Designing a minibinder against a plant ClpS domain

The target is a ClpS core domain-containing adaptor protein from flowering plants (Mesangiospermae), and the sequence used may be just one domain of it. The site is a mostly helical surface that mixes hydrophobic, polar and charged side chains.

Target sequence: MAMPIAGLGKGGGVLDKPVIEKTTPGRESEFDLRKSRKLSPPFRVMLHNDNYNKREYVVQVLMKVIPGMTLDNAVNIMQEAHYNGLSMVIVCGQSDAEEHCTQLRGNGLLSTIEPASGGC

The starting binder, 69 residues long: NDGGEPITFDTPVERAAFAILIRALELSRREKRRALRRLERLLRRESDAEARRNLRMFIDHLRRVIRNQ

The binder reaches the site with its N-terminal loop, helix 1 and helix 3. The loop lies against target M63 and K64, helix 1 runs past target R55, E56, V59 and Q60, and helix 3 meets target L71, D72 and V75. Each trial makes substitutions in the best binder so far, called the parent. All structures and binding effects here are computed, and would take experiments to confirm.

Trial 1 combines F9S in the loop with I22V in helix 1. F9 rests on target M63, and I22 on target R55 and E56. Predicted affinity decreases sharply, and the variant has no reliable docked position. Both substitutions remove hydrophobic surface, a plausible cause, though their effects cannot be separated.

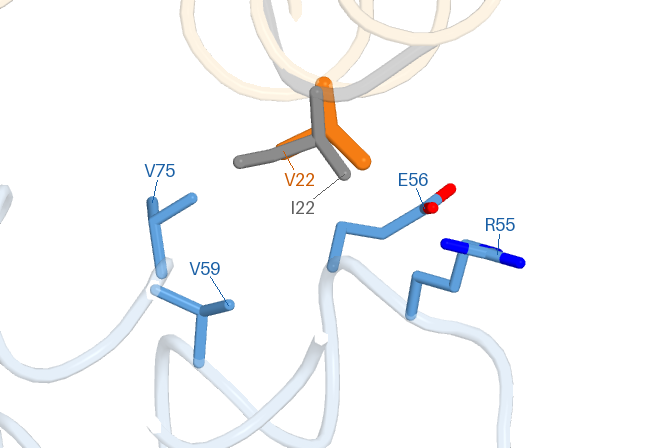
I22V overlaid on the parent's pose near target R55, E56 and V59, with the old side chain gray, the new one orange and target residues blue. Only one of the repeated predictions is pictured each time, with dashes for its possible hydrogen bonds; only those that persist from model to model count as bonds in the text.

Trial 2 makes E26Q in helix 1, where the glutamate lies against target R55 and forms a salt bridge with it. The substitution is expected to reduce affinity, and the binder's placement becomes uncertain. Glutamine keeps nearly the same shape without the charge, so the attraction to the arginine probably matters.

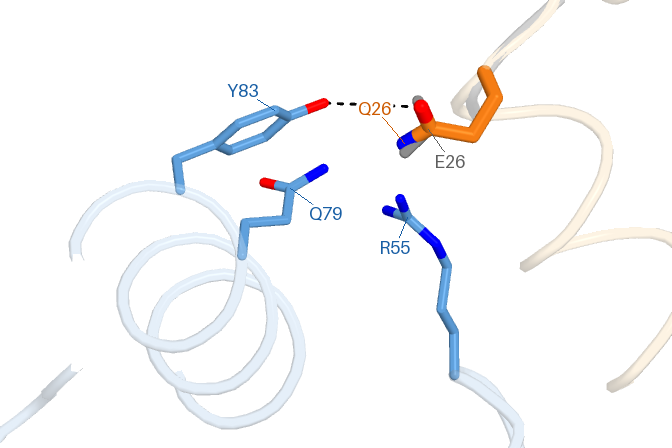
E26Q beside target R55, Q79 and Y83.

Trial 3 pairs F9L with F18R. F9 touches target M63, while F18 in helix 1 covers target E56, V59 and Q60. The pair is predicted to be severely damaging, and no clear binding mode emerges. Burying an arginine against a valine could be costly, but the smaller residue at position 9 may also contribute.

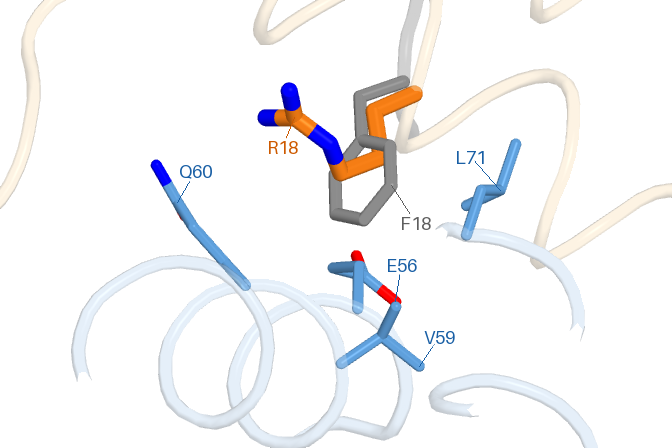
F18R superimposed on the parent's pose, with target E56, V59, Q60 and L71.

In trial 4, F18Y alone adds a hydroxyl to the ring that covers target E56, V59 and Q60. Predicted affinity decreases steeply, and the complex cannot be modelled with confidence. The likely reading is that this spot has little room for extra length or a buried polar group.

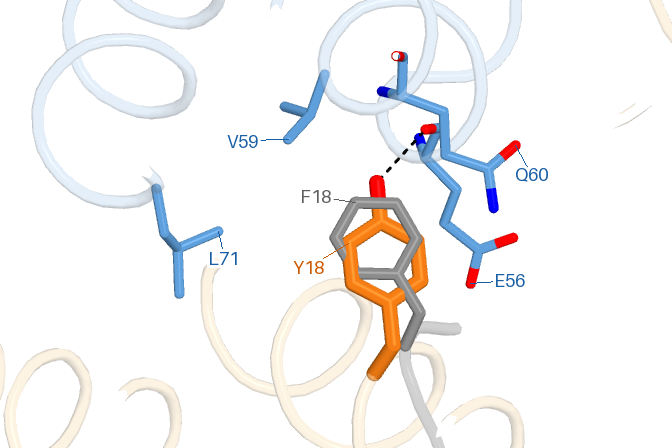
F18Y among target E56, V59, Q60 and L71.

Trial 5 tests L21R in helix 1, replacing a leucine that sits against target L71. This is expected to reduce affinity greatly, and the binder finds no dependable pose. A long, charged side chain is presumably a poor partner for the target's leucine. The starting design remains the parent.

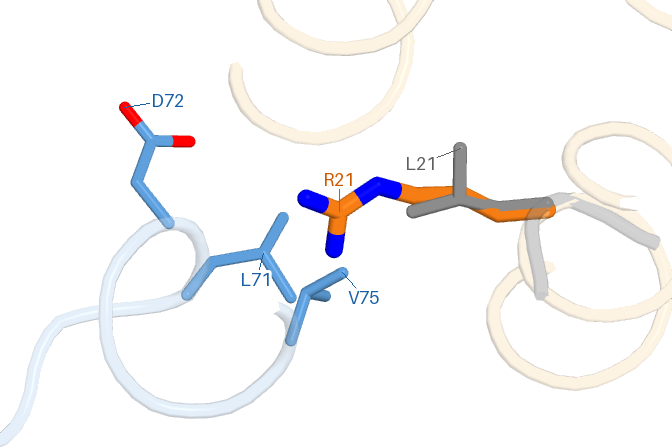
L21R placed on the parent's pose near target L71, D72 and V75.

Trial 6 brings together T11S in the loop and H61Y in helix 3. T11 has no lasting target contact, whereas H61 lies on target L71, D72 and V75 and hydrogen-bonds to D72. The combination is predicted to be advantageous and becomes the parent. Y61 keeps the packing without the hydrogen bond, and S11 stays off the target. Elsewhere, binder F9 trades its contact with target M63 for a backbone hydrogen bond to target Q60, while binder F18 reaches target L71 and binder A19 reaches target E56. The larger ring may cover the hydrophobic patch better, although this trial does not isolate it.

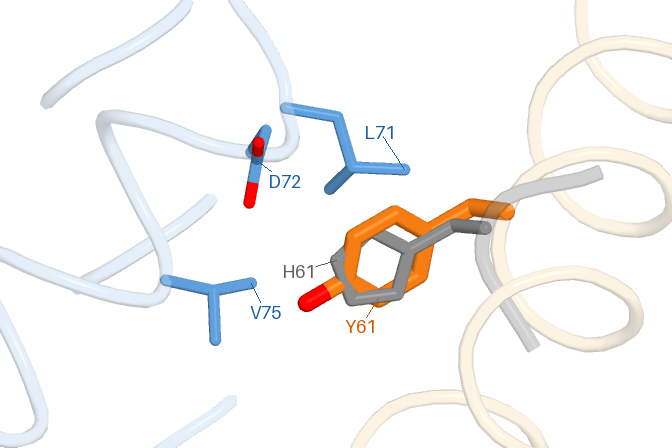
H61Y against target L71, D72 and V75.

Trial 7 makes R15N in helix 1, where the arginine only grazes target Q60. Predicted affinity decreases. N15 does hydrogen-bond to Q60, but the binder shifts. Its P6 moves from target K64 to target Y57, its T8 leaves K64, and its I7 loses a backbone hydrogen bond to target M63. The new bond apparently fails to pay for the rearrangement in this parent.

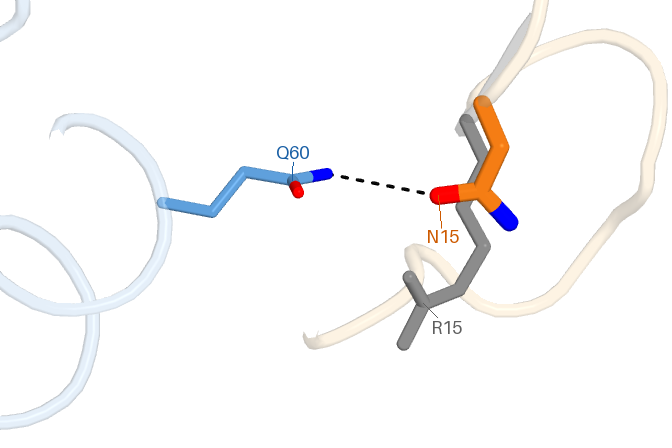
R15N next to target Q60.

Trial 8 takes R15N together with P12A, F18V and R30A. P12 in helix 1 and R30 in helix 2 hold no steady target contact, R15 brushes target Q60, and F18 spans target E56, V59, Q60, M63 and L71. The set is expected to enhance affinity, and all four substitutions carry forward. N15 hydrogen-bonds to Q60, V18 packs against Q60, and neither alanine engages the target. The pose shifts, with binder P6 and I7 losing their hold on target K64 and M63.

The contacts alone do not explain this gain. Since R15N by itself is unfavorable, something among its companions must compensate. Perhaps the smaller valine lets helix 1 settle differently, or an alanine changes the binder's own fold.

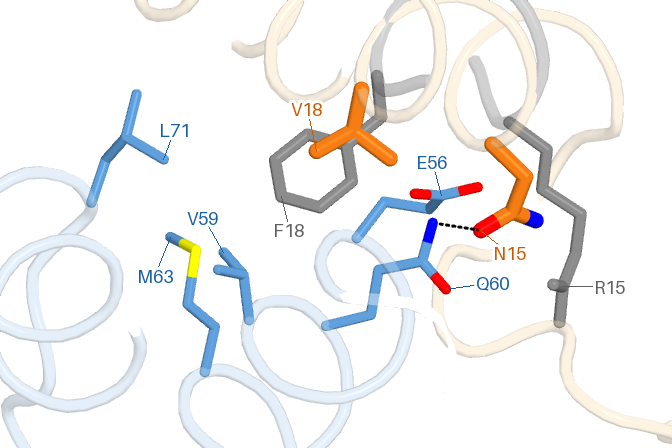
F18V and R15N with target E56, V59, Q60, M63 and L71.

Trial 9 is Y61M, at the tyrosine that rests on target L71, D72 and V75. A large decrease in predicted affinity follows. Methionine still touches L71 and V75 but no longer D72. Hydrophobicity alone seems insufficient here, and a broad, rigid ring probably fits better than a flexible chain.

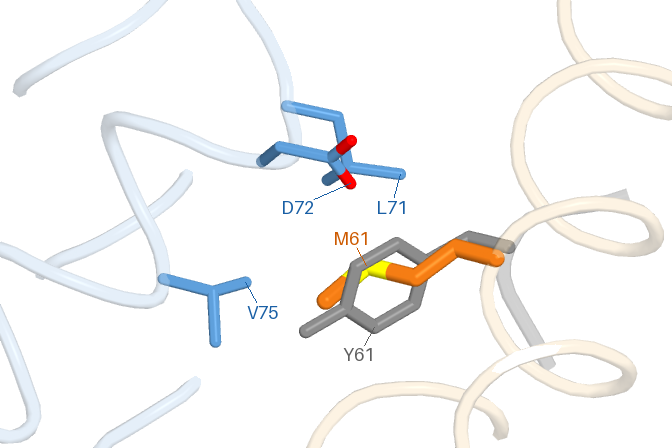
Y61M facing target L71, D72 and V75.

Trial 10 combines G4D, at a loop position with no regular target contact, and Y61H, at the ring covering target L71, D72 and V75. Together they are predicted to be strongly damaging. D4 makes no steady contact, and H61 regains the hydrogen bond to D72 but loses V75. With trials 6 and 9, this suggests that covering the whole patch matters more than that bond, though G4D may share the cost.

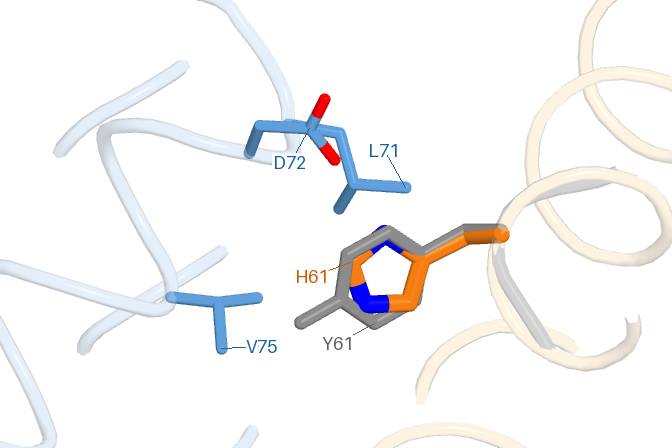
Y61H beside target L71, D72 and V75.

Trial 11 introduces V18N and L25H in helix 1. V18 leans on target Q60, and L25 lightly touches target V75 and Q79. Predicted affinity decreases markedly, leaving no convincing pose. Both substitutions put polar groups on a largely hydrophobic helix face, and asparagine is also a poor helix former, so either could be responsible.

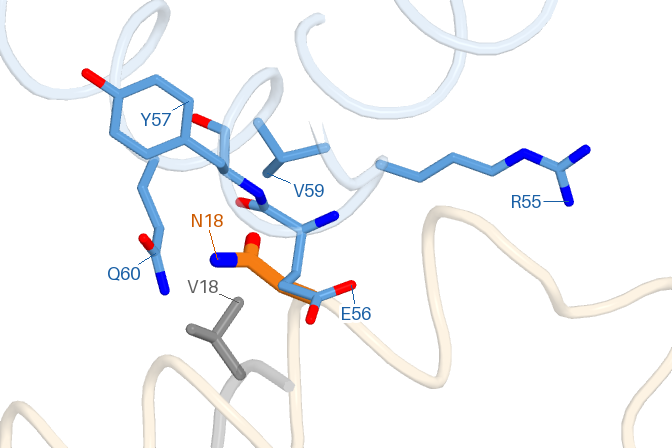
V18N overlaid on the parent's pose near target E56, V59 and Q60.

Trial 12 makes P6I, L21M, R23H and F58A. P6 currently has no stable target contact, while L21 and the helix 3 residue F58 both meet target L71. R23 forms a salt bridge with target E56, close to the like charge of target K54. The set is expected to reduce affinity substantially, and the binder cannot be placed reliably. Losing the salt bridge and cutting position 58 down to a methyl group are both plausible causes.

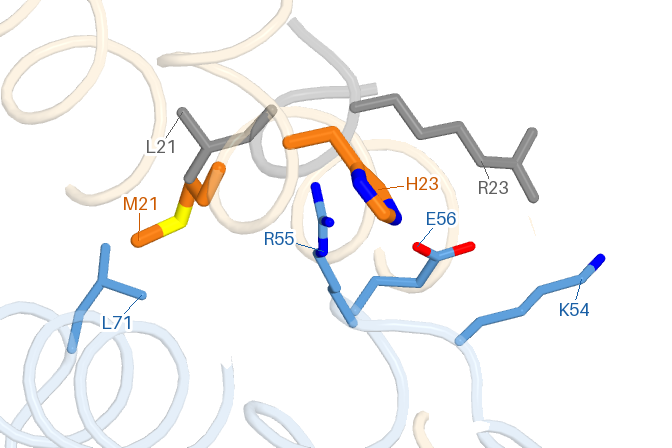
L21M and R23H on the parent's pose, with target K54, R55, E56 and L71.

Trial 13 pairs I22N with R23Y. I22 lies across target R55, E56 and V59, and R23 pairs with target E56 near target K54. The result is predicted to be highly damaging, with no well-defined complex. Any relief of the repulsion from K54 is probably outweighed by giving up hydrophobic packing and a salt bridge together.

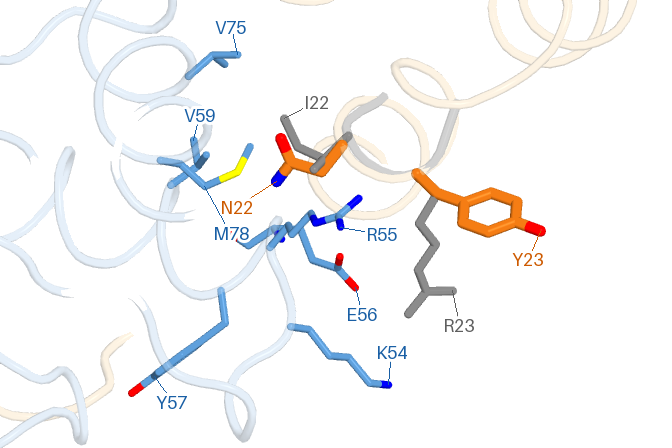
I22N and R23Y superimposed on the parent's pose near target K54, R55, E56 and V59.

Trial 14 makes the single substitution F58L, at a helix 3 position in contact with target L71. Predicted affinity increases, and this variant becomes the parent. L58 keeps the L71 contact, and the loop regains its hold: binder P6 meets target K64, and binder I7 both packs against target M63 and hydrogen-bonds to it, backbone to backbone. Leucine may preserve enough hydrophobic surface while letting the binder seat more closely.

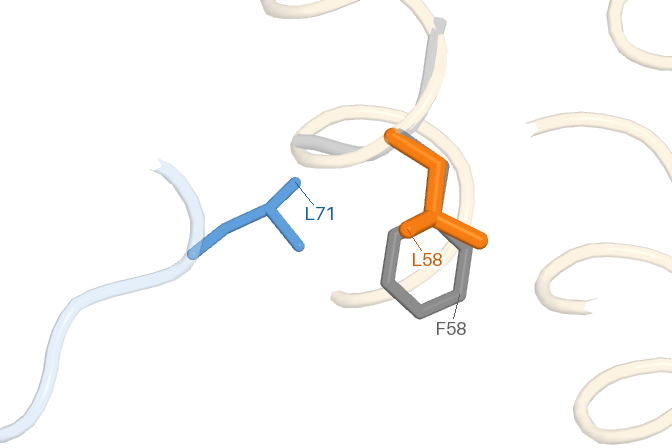
F58L against target L71.

Trial 15 combines L58R and R64K in helix 3. L58 touches target L71, and R64 forms a salt bridge with target D72. These substitutions are expected to reduce affinity sharply, and the docking becomes unreliable. A charge beside L71 is the likelier problem, echoing L21R, but lysine may also pair less well with D72 than arginine does.

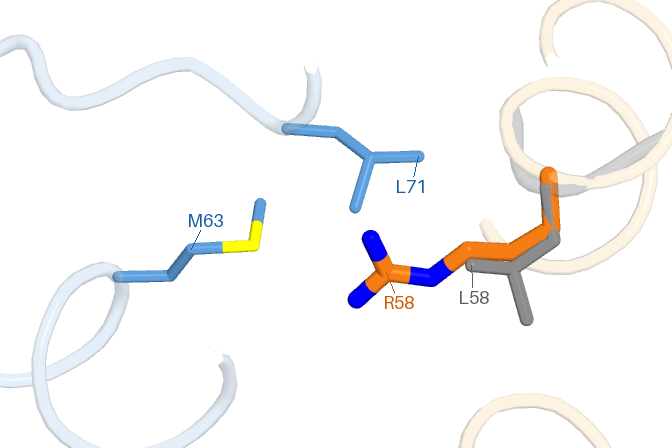
L58R placed on the parent's pose near target M63 and L71.

Trial 16 makes P6I, E26D, A51I and M57F. P6 rests on target K64, and E26 has a salt bridge to target R55 and a hydrogen bond to target Y83. In helix 3, A51 has no consistent target contact, and M57 touches target M63 and L71. Predicted affinity decreases greatly.

In the shifted pose, I6 meets target G68, D26 keeps R55 but loses Y83, I51 stays off the target, and F57 touches only L71. Binder L25 gains packing on target V75, and binder Y61 gains a hydrogen bond to target D72. However, binder I7 loses its backbone bond to target M63, and binder T8 and L58 leave target K64 and L71, respectively. These scattered losses probably outweigh the gains, with no single substitution clearly to blame.

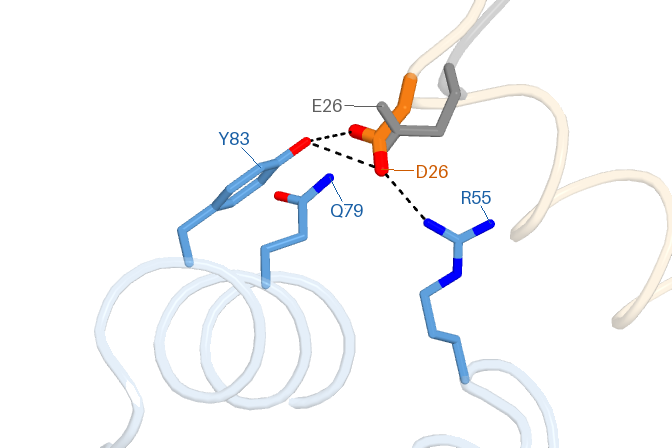
E26D with target R55, Q79 and Y83.

Trial 17 introduces T8Q, F9Q, N15Q and L21Y. T8 contacts target K64, F9 lies on target Q60 and M63, N15 hydrogen-bonds to Q60, and L21 just reaches target L71. The group is predicted to be very damaging, and no trustworthy pose remains. Removing the loop's aromatic ring or crowding L71 with tyrosine could each contribute.

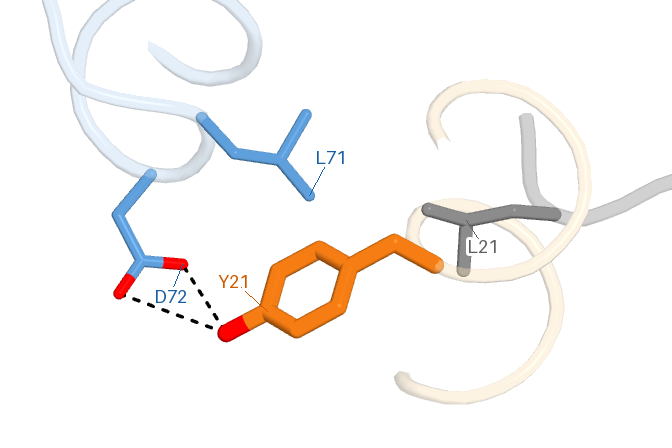
L21Y near target L71 and D72.

Trial 18 tests N15H, replacing the asparagine that hydrogen-bonds to target Q60. The substitution is predicted to be tolerated, with essentially no change, and the parent is kept. H15 only skims Q60, which suggests that the hydrogen bond itself contributes little.

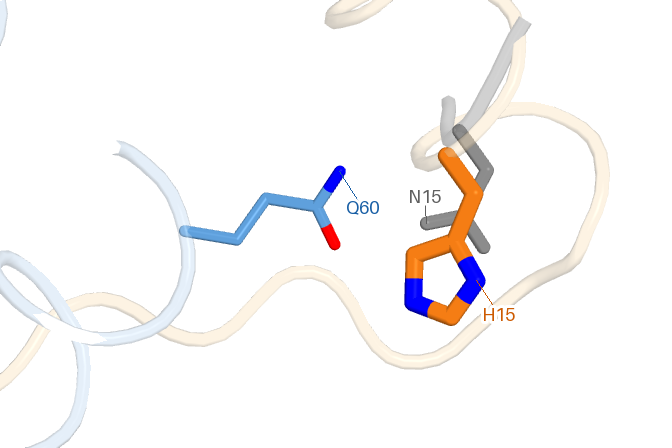
N15H next to target Q60.

The best design overall comes from trial 14 and carries T11S, P12A, R15N, F18V, R30A, F58L and H61Y. Its interface is modelled with confidence, and its predicted affinity is far higher than that of the starting binder.

Final sequence: NDGGEPITFDSAVENAAVAILIRALELSRAEKRRALRRLERLLRRESDAEARRNLRMLIDYLRRVIRNQ

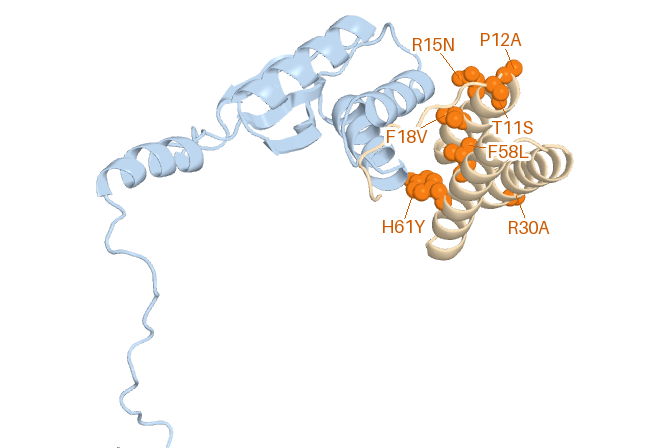
The final complex, with the target pale blue, the binder pale orange and side chains that differ from the start shown as orange spheres.

The predictions favor a binder that covers the hydrophobic surface at target M63, L71 and V75 with well-fitted side chains. The clearest preferences are tyrosine at binder position 61, over methionine and probably histidine, and leucine at 58, over phenylalanine. They also favor leaving binder L21, I22 and M57 in place, with a compact hydrophobic residue at 18, although valine is supported only in combination. The binder's loop, from P6 to F9, is best kept lying along target Q60, M63 and K64.

Around this core, the predictions favor complementary charges: binder E26 for target R55, binder R23 for target E56, and binder R64 for target D72. Only the first is tested in isolation. Binder position 15 accepts asparagine or histidine. The changes to avoid are charged side chains beside target L71, polar groups at binder position 18, and a new hydrogen bond gained at the expense of packing.